A tryptophan set between a proline and a phenylalanine marked one loop of the target, the Mini-circle protein from Actinomycetes. Its broad ring formed part of the site covered by a helical, 63-residue minibinder. All structures and binding effects described here were computed, and none was measured.

Target sequence: MTSTETVTGERADLLAMLAKHRFFLTFTTRGLTDDQARQRTTASELCLGGLIKHVTATERGWGDFIVEGASAMPNFEEMTEDDFKQRENEFKLLPDETLAGVIAEYEAVARRTDELVAAVDLNASRELPKAPWFTDKEWSNRRVLMHIIAETAQHAGHADIIRESLDGQKSMG

Starting binder: SFEADLRRILRSRGYTEEQIDQFLANMEDSMSNPLLKRFANNPAGSKAMLATIRYYIDMFGPR

Co-folded model of the target and the binder:
Amino acid sequence: MTSTETVTGERADLLAMLAKHRFFLTFTTRGLTDDQARQRTTASELCLGGLIKHVTATERGWGDFIVEGASAMPNFEEMTEDDFKQRENEFKLLPDETLAGVIAEYEAVARRTDELVAAVDLNASRELPKAPWFTDKEWSNRRVLMHIIAETAQHAGHADIIRESLDGQKSMG
Amino acid sequence: SFEADLRRILRSRGYTEEQIDQFLANMEDSMSNPLLKRFANNPAGSKAMLATIRYYIDMFGPR
């Protein structure tokens, strides 16, 4: 049985904002090879493939938090040396990864987020786990979804400049 | 140093000095594990740990 709540103006607005920024993010990758998506073009460590991976991981992690709560979040105190070394790779498109593959994973995660937007109680809150990066006690599902939108928008802007650096294509001007 | 680098990262994300002090206090609490302390005390380990913290600040931080 689906939720008894209908899609509201707020839920429609959240879906529209998610769709808008996902389009801008993925649009930056059209026509690129895996090697181009792996290329770093500024002083930063950022590349287009790595940005897609990062946005995907962020959206997946917060979606898991909406569903499972704090237990879905990483536990810093239990991380091993290998965990820290592997984390350095989360902004890279690794040699065994492809642009098509990271986009497919992003689209799968995005579909799950859209289902959550349609179904969850936006006012419900869950306690955030204790970790250095959390300064709040709890976040509502609305706040989580706003965070996903903000992260996607920020990194779409980064991706646009990286794409321009690769071959001059832009979304603005 | 690790602490100086971390403070710089947090300032660039808009944390106030009070929030930074609290972050470092929470971080020190989390670093009670002696193996993590030893890992963080070498250049490669310190770099890897900063990268992880920057990743999670971006992914999860309120700022």

In the starting model, the binder's second helix lay against target Pro132, Trp133 and Phe76, and its third against Phe84. Its fourth helix ran from target Phe84 and Arg87 toward His54 and Trp62. Each step mutated the binder and was compared with the baseline, the best design up to then.

## Step 1: Positions 47, 58 and 60

The predicted effect of K47R/D58S/F60Y on binding was about nil, so the baseline stayed. Binder Ser58 kept the aspartate's hydrogen bond to target His54 and lost the one to His155, but escaped the like charge of Glu151, possibly an even trade. Binder Tyr60 kept the phenylalanine's contacts except target Trp133, while Arg47, like the lysine, only grazed target Glu88.

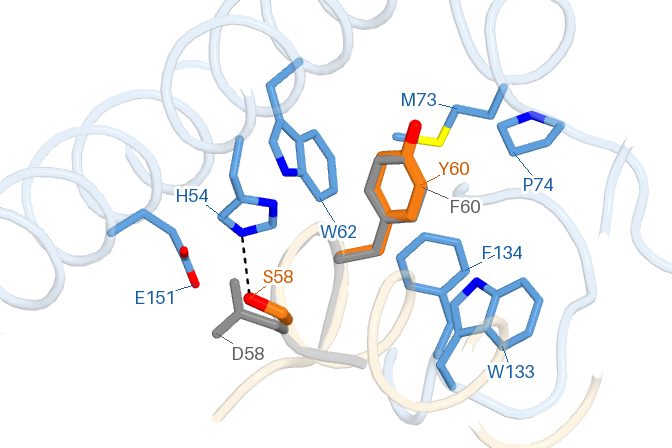
F60Y and D58S near target His54, Trp62 and Trp133, with old side chains gray, new ones orange and target residues blue. These views use one predicted model apiece and draw its polar contacts as dashes; the text goes by what most predictions agree on, which may be fewer bonds.

## Step 2: Positions 13, 48 and 56

R13L/A48N/Y56W was probably a worse binder, and the model could not place it reliably. Binder Tyr56 had nestled among target Pro74, Met79, Arg87 and Trp133, hydrogen-bonding to the arginine. Tryptophan may have been too large there, though the polar Asn48 beside target Phe84 could also have contributed.

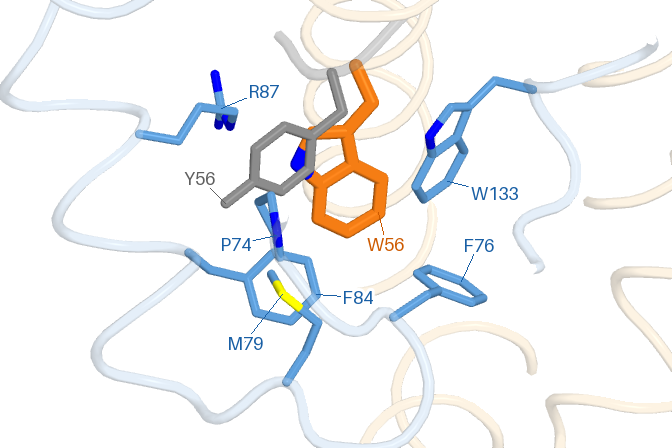
Y56W among target Pro74, Met79, Arg87 and Trp133.

## Step 3: Positions 27, 49 and 61

Relative to the baseline, M27I/M49Y/G61Y weakened the predicted association and left the binding geometry uncertain. Both binder methionines had rested on target Phe76, and Gly61 had skimmed Trp133. Stiffer or larger side chains may have fitted poorly, but no single mutation could be blamed.

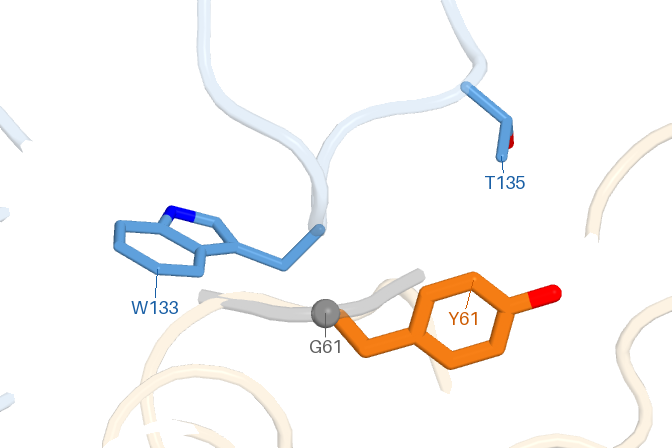
G61Y beside target Trp133 and Thr135.

## Step 4: Positions 23 and 39

The F23E/F39M variant was modelled as the weaker binder, with no dependable placement. Binder Phe23 had covered target Pro132 and Trp133, and Phe39 had met Glu81 and Phe84. Putting a charged glutamate against the nonpolar proline and tryptophan was the likelier cost.

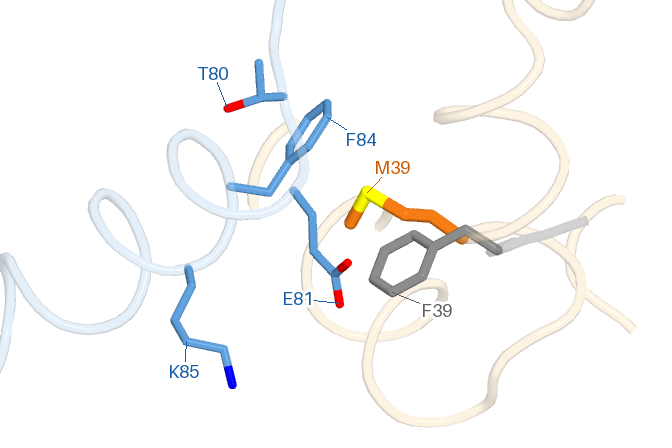
F39M near target Glu81, Phe84 and Lys85.

## Step 5: Positions 13, 23 and 29

Variant R13Q/F23M/D29L was predicted to lower affinity, and its position on the target was unresolved. Binder Arg13 and Asp29 had made little or no target contact. Suspicion therefore fell on position 23, where methionine preserved hydrophobicity but offered no flat ring to target Pro132 and Trp133.

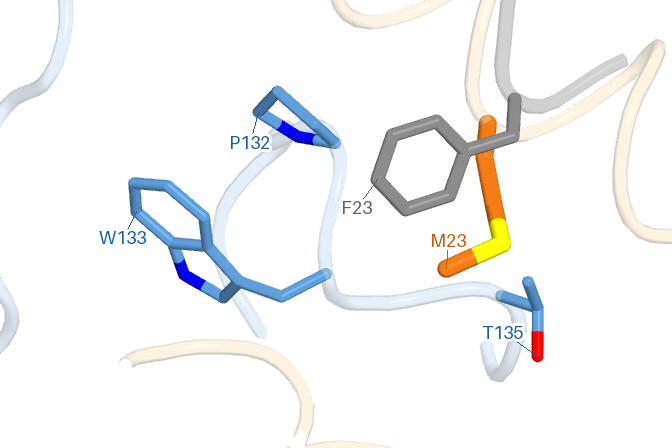
F23M against target Pro132, Trp133 and Thr135.

## Step 6: Positions 23, 30 and 60

The computed effect of F23Y/S30Y/F60K was unfavorable, and no trustworthy complex emerged. Binder Phe60 had occupied a pocket lined by target Trp62, Met73, Pro74, Trp133 and Phe134, where a lysine's charge would probably be costly to bury. Binder Tyr30 also added bulk where serine had touched target Phe76.

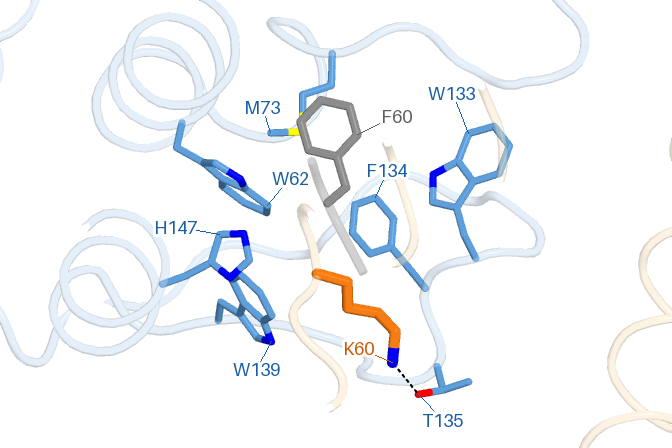
F60K among target Trp62, Met73, Trp133 and Phe134.

## Step 7: Positions 58 and 60

D58Y/F60R probably bound less well, again without a reliable model of the complex. Arginine brought another positive charge to the same nonpolar pocket. Tyrosine replaced the compact binder aspartate that had hydrogen-bonded to target His54 and His155, so either mutation could have been responsible.

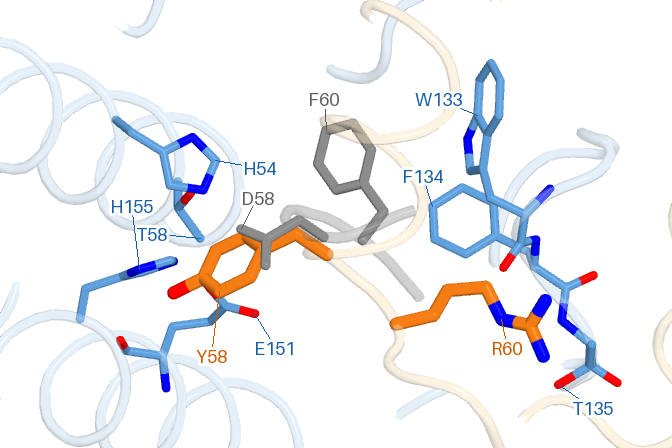
F60R and D58Y, laid onto the earlier design's pose, near target His54, Trp133, Phe134 and His155.

## Step 8: Position 48

Compared with the baseline, A48Q left the predicted association essentially unchanged and was not kept. Binder Ala48, in the fourth helix, had touched target Phe84 and Glu88. Glutamine held on to Phe84 and hydrogen-bonded to Glu88, but such a bond may gain little when it competes with water.

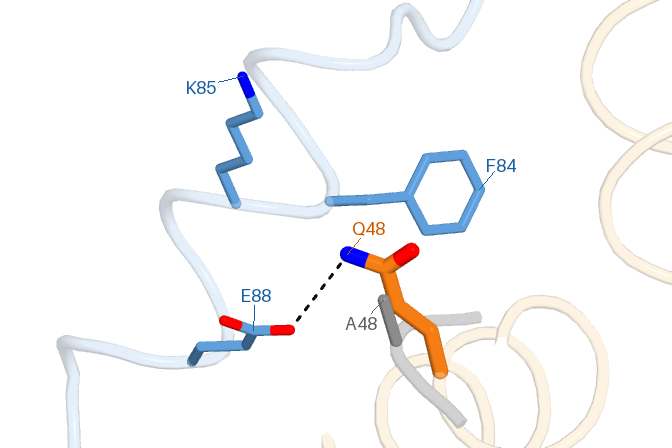
A48Q beside target Phe84, Lys85 and Glu88.

## Step 9: Position 39

The F39L variant was computed to be neither clearly stronger nor weaker, so the baseline stood. Leucine in the binder's third helix still met target Phe84, although it no longer reached Glu81. An aromatic ring appeared dispensable here.

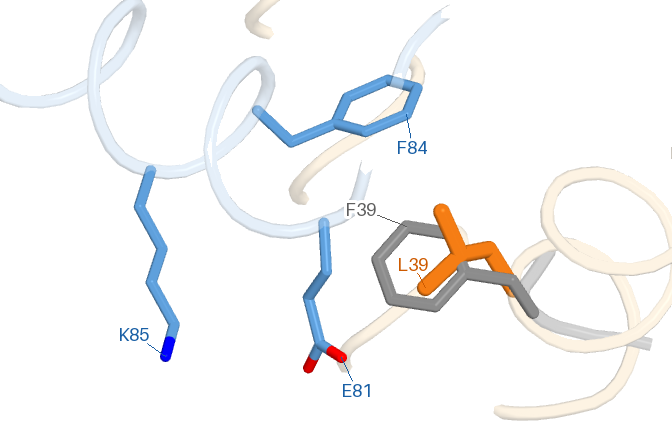
F39L near target Glu81, Phe84 and Lys85.

## Step 10: Positions 26 and 55

Variant N26T/Y55Q was predicted to enhance affinity and became the baseline. Binder Tyr55 had leaned on target His54, Arg87, Glu90 and Phe91. Glutamine stayed against Arg87 and Phe91 and hydrogen-bonded to the arginine's side chain and backbone, while binder Tyr56 lost its own bond to that arginine.

Binder Thr26 added target Ala131 to the asparagine's Pro132 contact, and binder Asp29 gained a salt bridge with target Lys130. Either mutation could have supplied the benefit.

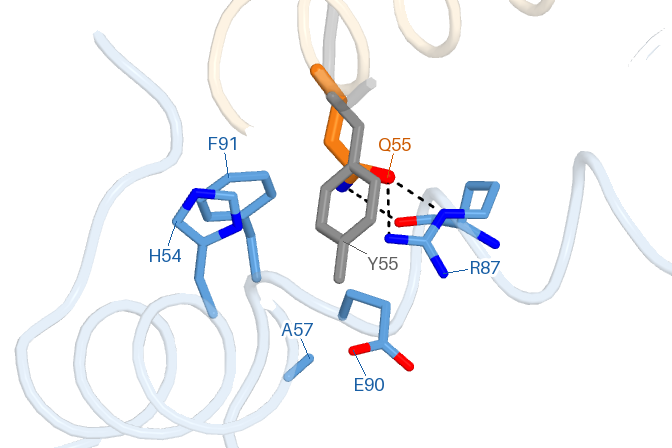
Y55Q near target His54, Arg87, Glu90 and Phe91.

## Step 11: Positions 23, 35 and 56

The predicted effect of F23Y/L35F/Y56M was unfavorable. Binder Tyr23 and Phe35 touched the same target residues as their predecessors, but Met56 lost the tyrosine's contact with target Met79, and the salt bridge to target Lys130 disappeared. A flexible chain may have filled the space at 56 less well than a ring.

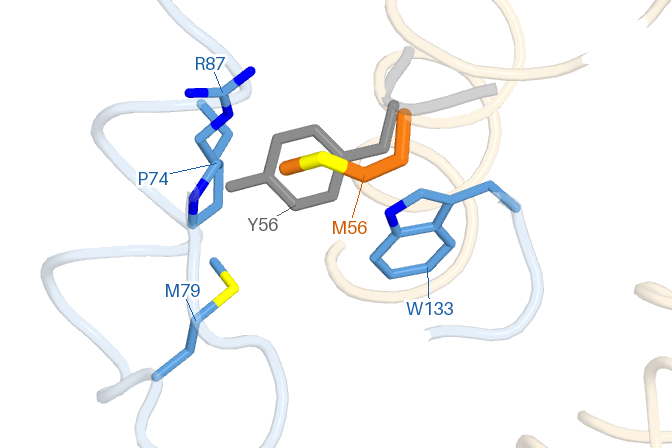
Y56M among target Pro74, Met79, Arg87 and Trp133.

## Step 12: Positions 23 and 52

F23L/T52I was probably a much worse binder and could not be positioned with confidence. Binder Thr52 had sat among target Met79, Phe84 and Arg87, where isoleucine may have been too bulky. Leucine also removed the binder's ring from target Pro132 and Trp133, so the causes remained entangled.

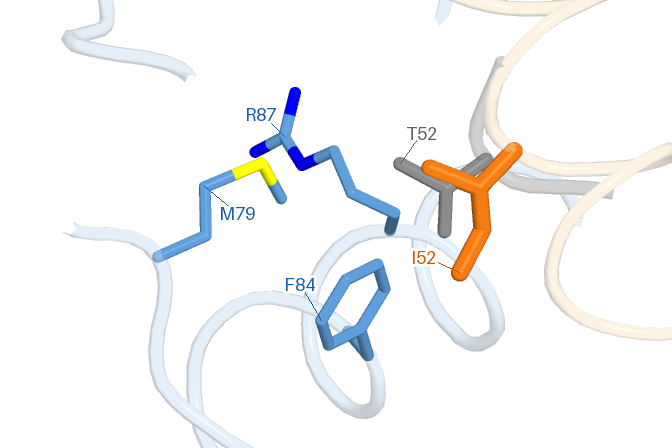
T52I among target Met79, Phe84 and Arg87.

## Step 13: Position 56

Relative to the baseline, Y56F strengthened the predicted association and was carried forward. Binder Phe56 retained target Pro74, Met79, Arg87 and Trp133 and added Phe76, while binder Ile53 gained contact with target Trp133. The tyrosine hydroxyl had lost its target partner in step 10, so removing it plausibly spared a polar group from largely nonpolar surroundings.

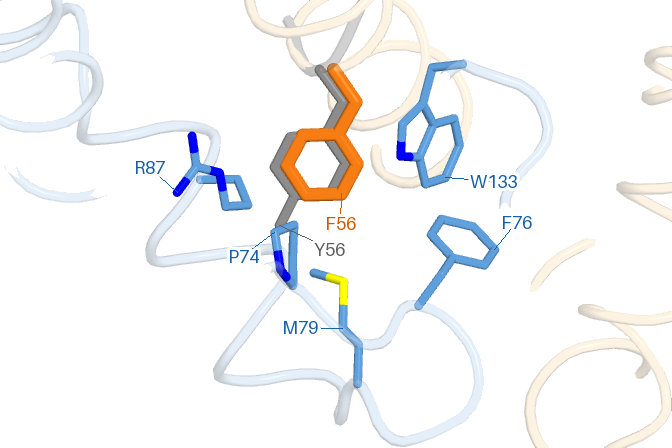
Y56F among target Pro74, Phe76, Met79, Arg87 and Trp133.

## Step 14: Positions 26 and 52

The T26W/T52M variant was modelled as by far the weaker binder. Both new side chains reached target Phe76, and binder Trp26 also reached Trp133. However, binder Met27 came off target Pro132, binder Ile53 came off Phe76, and the Lys130 salt bridge broke. The larger residues seemed to displace their neighbors.

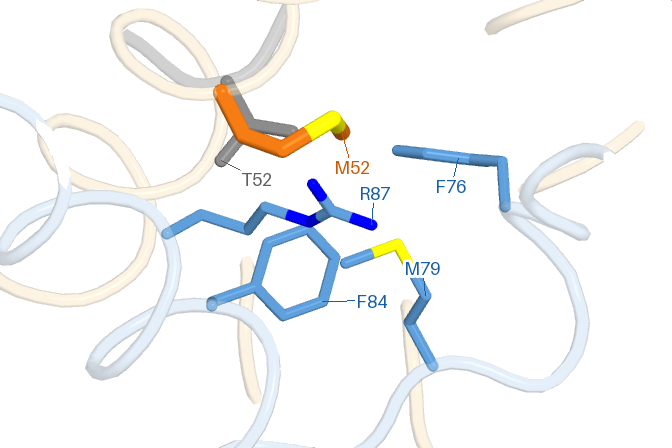
T52M among target Phe76, Met79, Phe84 and Arg87.

## Step 15: Positions 53, 60 and 63

Variant I53S/F60M/R63D was predicted to lower affinity sharply, with no credible placement. Serine stripped away the binder's hydrophobic contact with target Phe76 and Trp133, and methionine took the ring out of the Trp62 pocket. Binder Arg63 had made no lasting contact, making the other two mutations likelier causes.

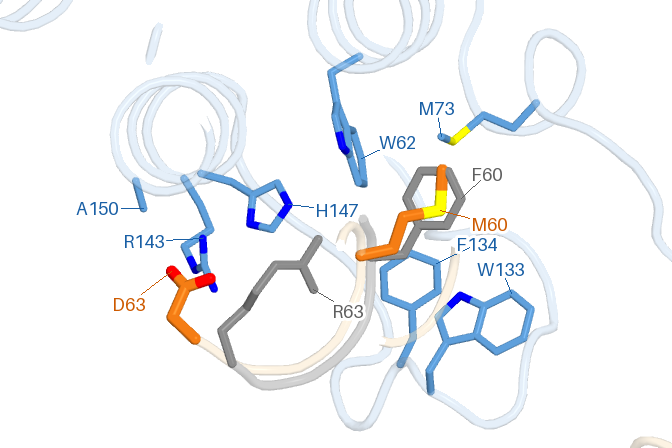
F60M and R63D with target Trp62, Trp133, Phe134 and Arg143.

## Step 16: Positions 30, 47 and 60

The computed effect of S30V/K47R/F60Y was favorable, and it became the baseline. Binder Ser30 had by now only brushed the target, whereas valine settled against Phe76 and Glu77. Binder Tyr60 kept the phenylalanine's pocket contacts, and Arg47 found no steady partner. Those two mutations had also appeared in the neutral first step, which pointed to valine without isolating it.

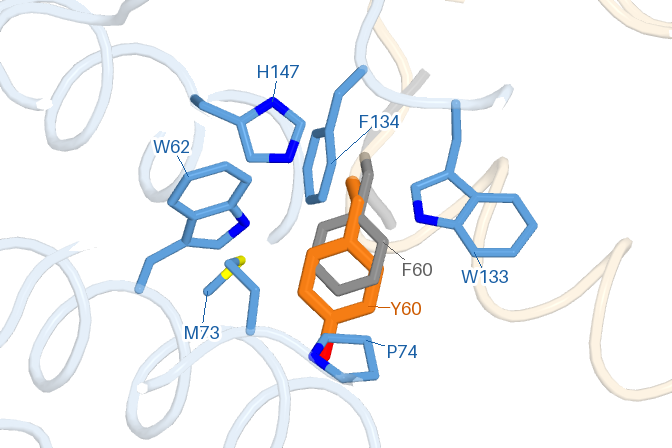
F60Y among target Trp62, Met73, Pro74, Trp133 and Phe134.

## Step 17: Positions 27 and 48

M27G/A48E probably bound far less well. Glycine gave up the binder methionine's packing on target Phe76 and scarcely reached Pro132, and it also tends to destabilize helices. Binder Glu48 brought a negative charge close to target Glu88. Both lost packing and repulsion were plausible causes.

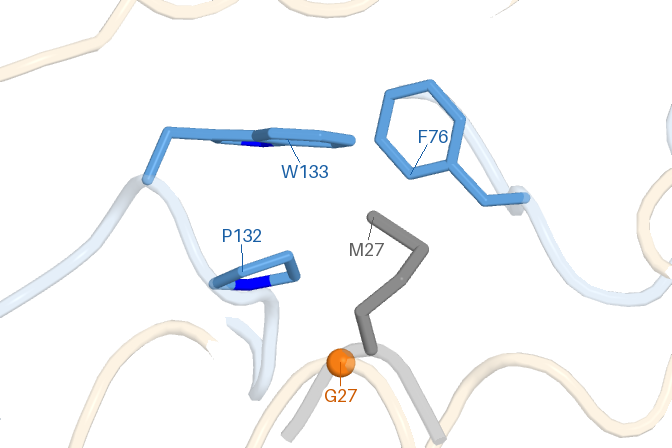
M27G near target Phe76, Pro132 and Trp133.

## Step 18: Positions 30 and 33

Against the baseline, V30I/N33S barely altered the predicted association and was set aside. Binder Ile30 extended the valine's contacts to target Pro132, but Ser33, in a binder loop, lost the asparagine's hydrogen bond to the backbone of target Glu77. The two effects may have cancelled.

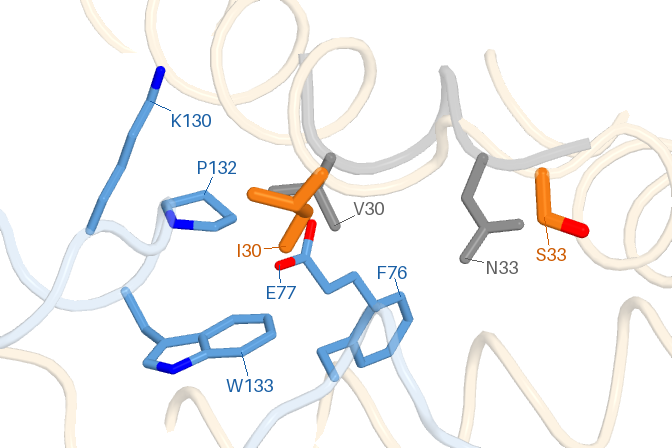
V30I and N33S near target Phe76, Glu77 and Pro132.

## Step 19: Positions 39 and 48

The F39M/A48L variant was predicted to be the stronger binder and was kept. Binder Ala48 had been only loosely in touch with the target, whereas leucine lay against Phe84, Lys85 and Glu88. Binder Met39 preserved the phenylalanine's contacts with target Glu81 and Phe84. Leucine's added nonpolar surface was the likelier source of the gain, although it was not tested alone and binder Val30 lost its contacts.

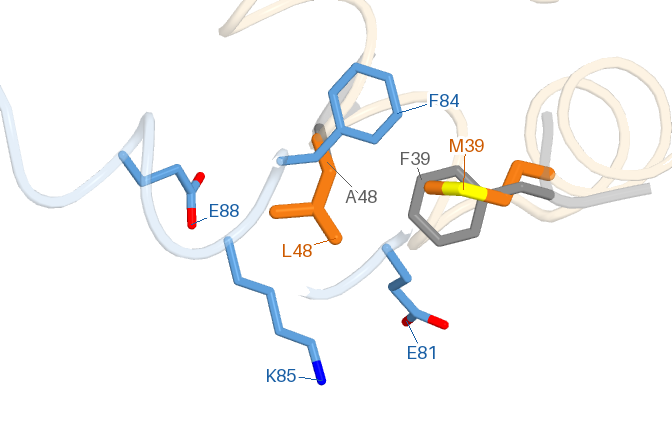
A48L and F39M against target Glu81, Phe84, Lys85 and Glu88.

## The resulting design

The best design combined N26T/S30V/F39M/K47R/A48L/Y55Q/Y56F/F60Y. It was predicted to bind far better than the starting binder, with a confidently modelled interface in which binder Arg47 formed a salt bridge with target Glu88.

Final binder: SFEADLRRILRSRGYTEEQIDQFLATMEDVMSNPLLKRMANNPAGSRLMLATIRQFIDMYGPR

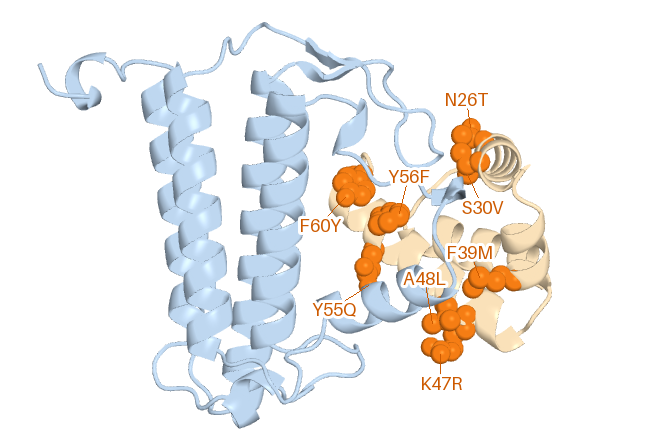
The final complex, with the target pale blue, the binder pale orange and side chains that differ from the start as orange spheres.

## What the predictions favored

The predictions favored binder rings around target Trp133: phenylalanine at 23 and 56, and phenylalanine or tyrosine at 60. Nonpolar Met27, Met49 and Ile53 covered target Phe76 or Trp133, while leucine at 48 and a hydrophobic residue at 39 suited target Phe84. Polar contacts came from binder Gln55 at target Arg87, Asp58 at His54 and His155, and Asn33 at the Glu77 backbone. Binder Met59 rested on target His54, Ala57 and Thr58 but was never varied.

Modest side chains such as threonine were favored at binder positions 26 and 52. The changes to avoid, inferred from variants with several mutations, were added bulk at those positions, charge at 23 or 60, an acid facing target Glu88, and loss of the nonpolar side chains at 27 and 53.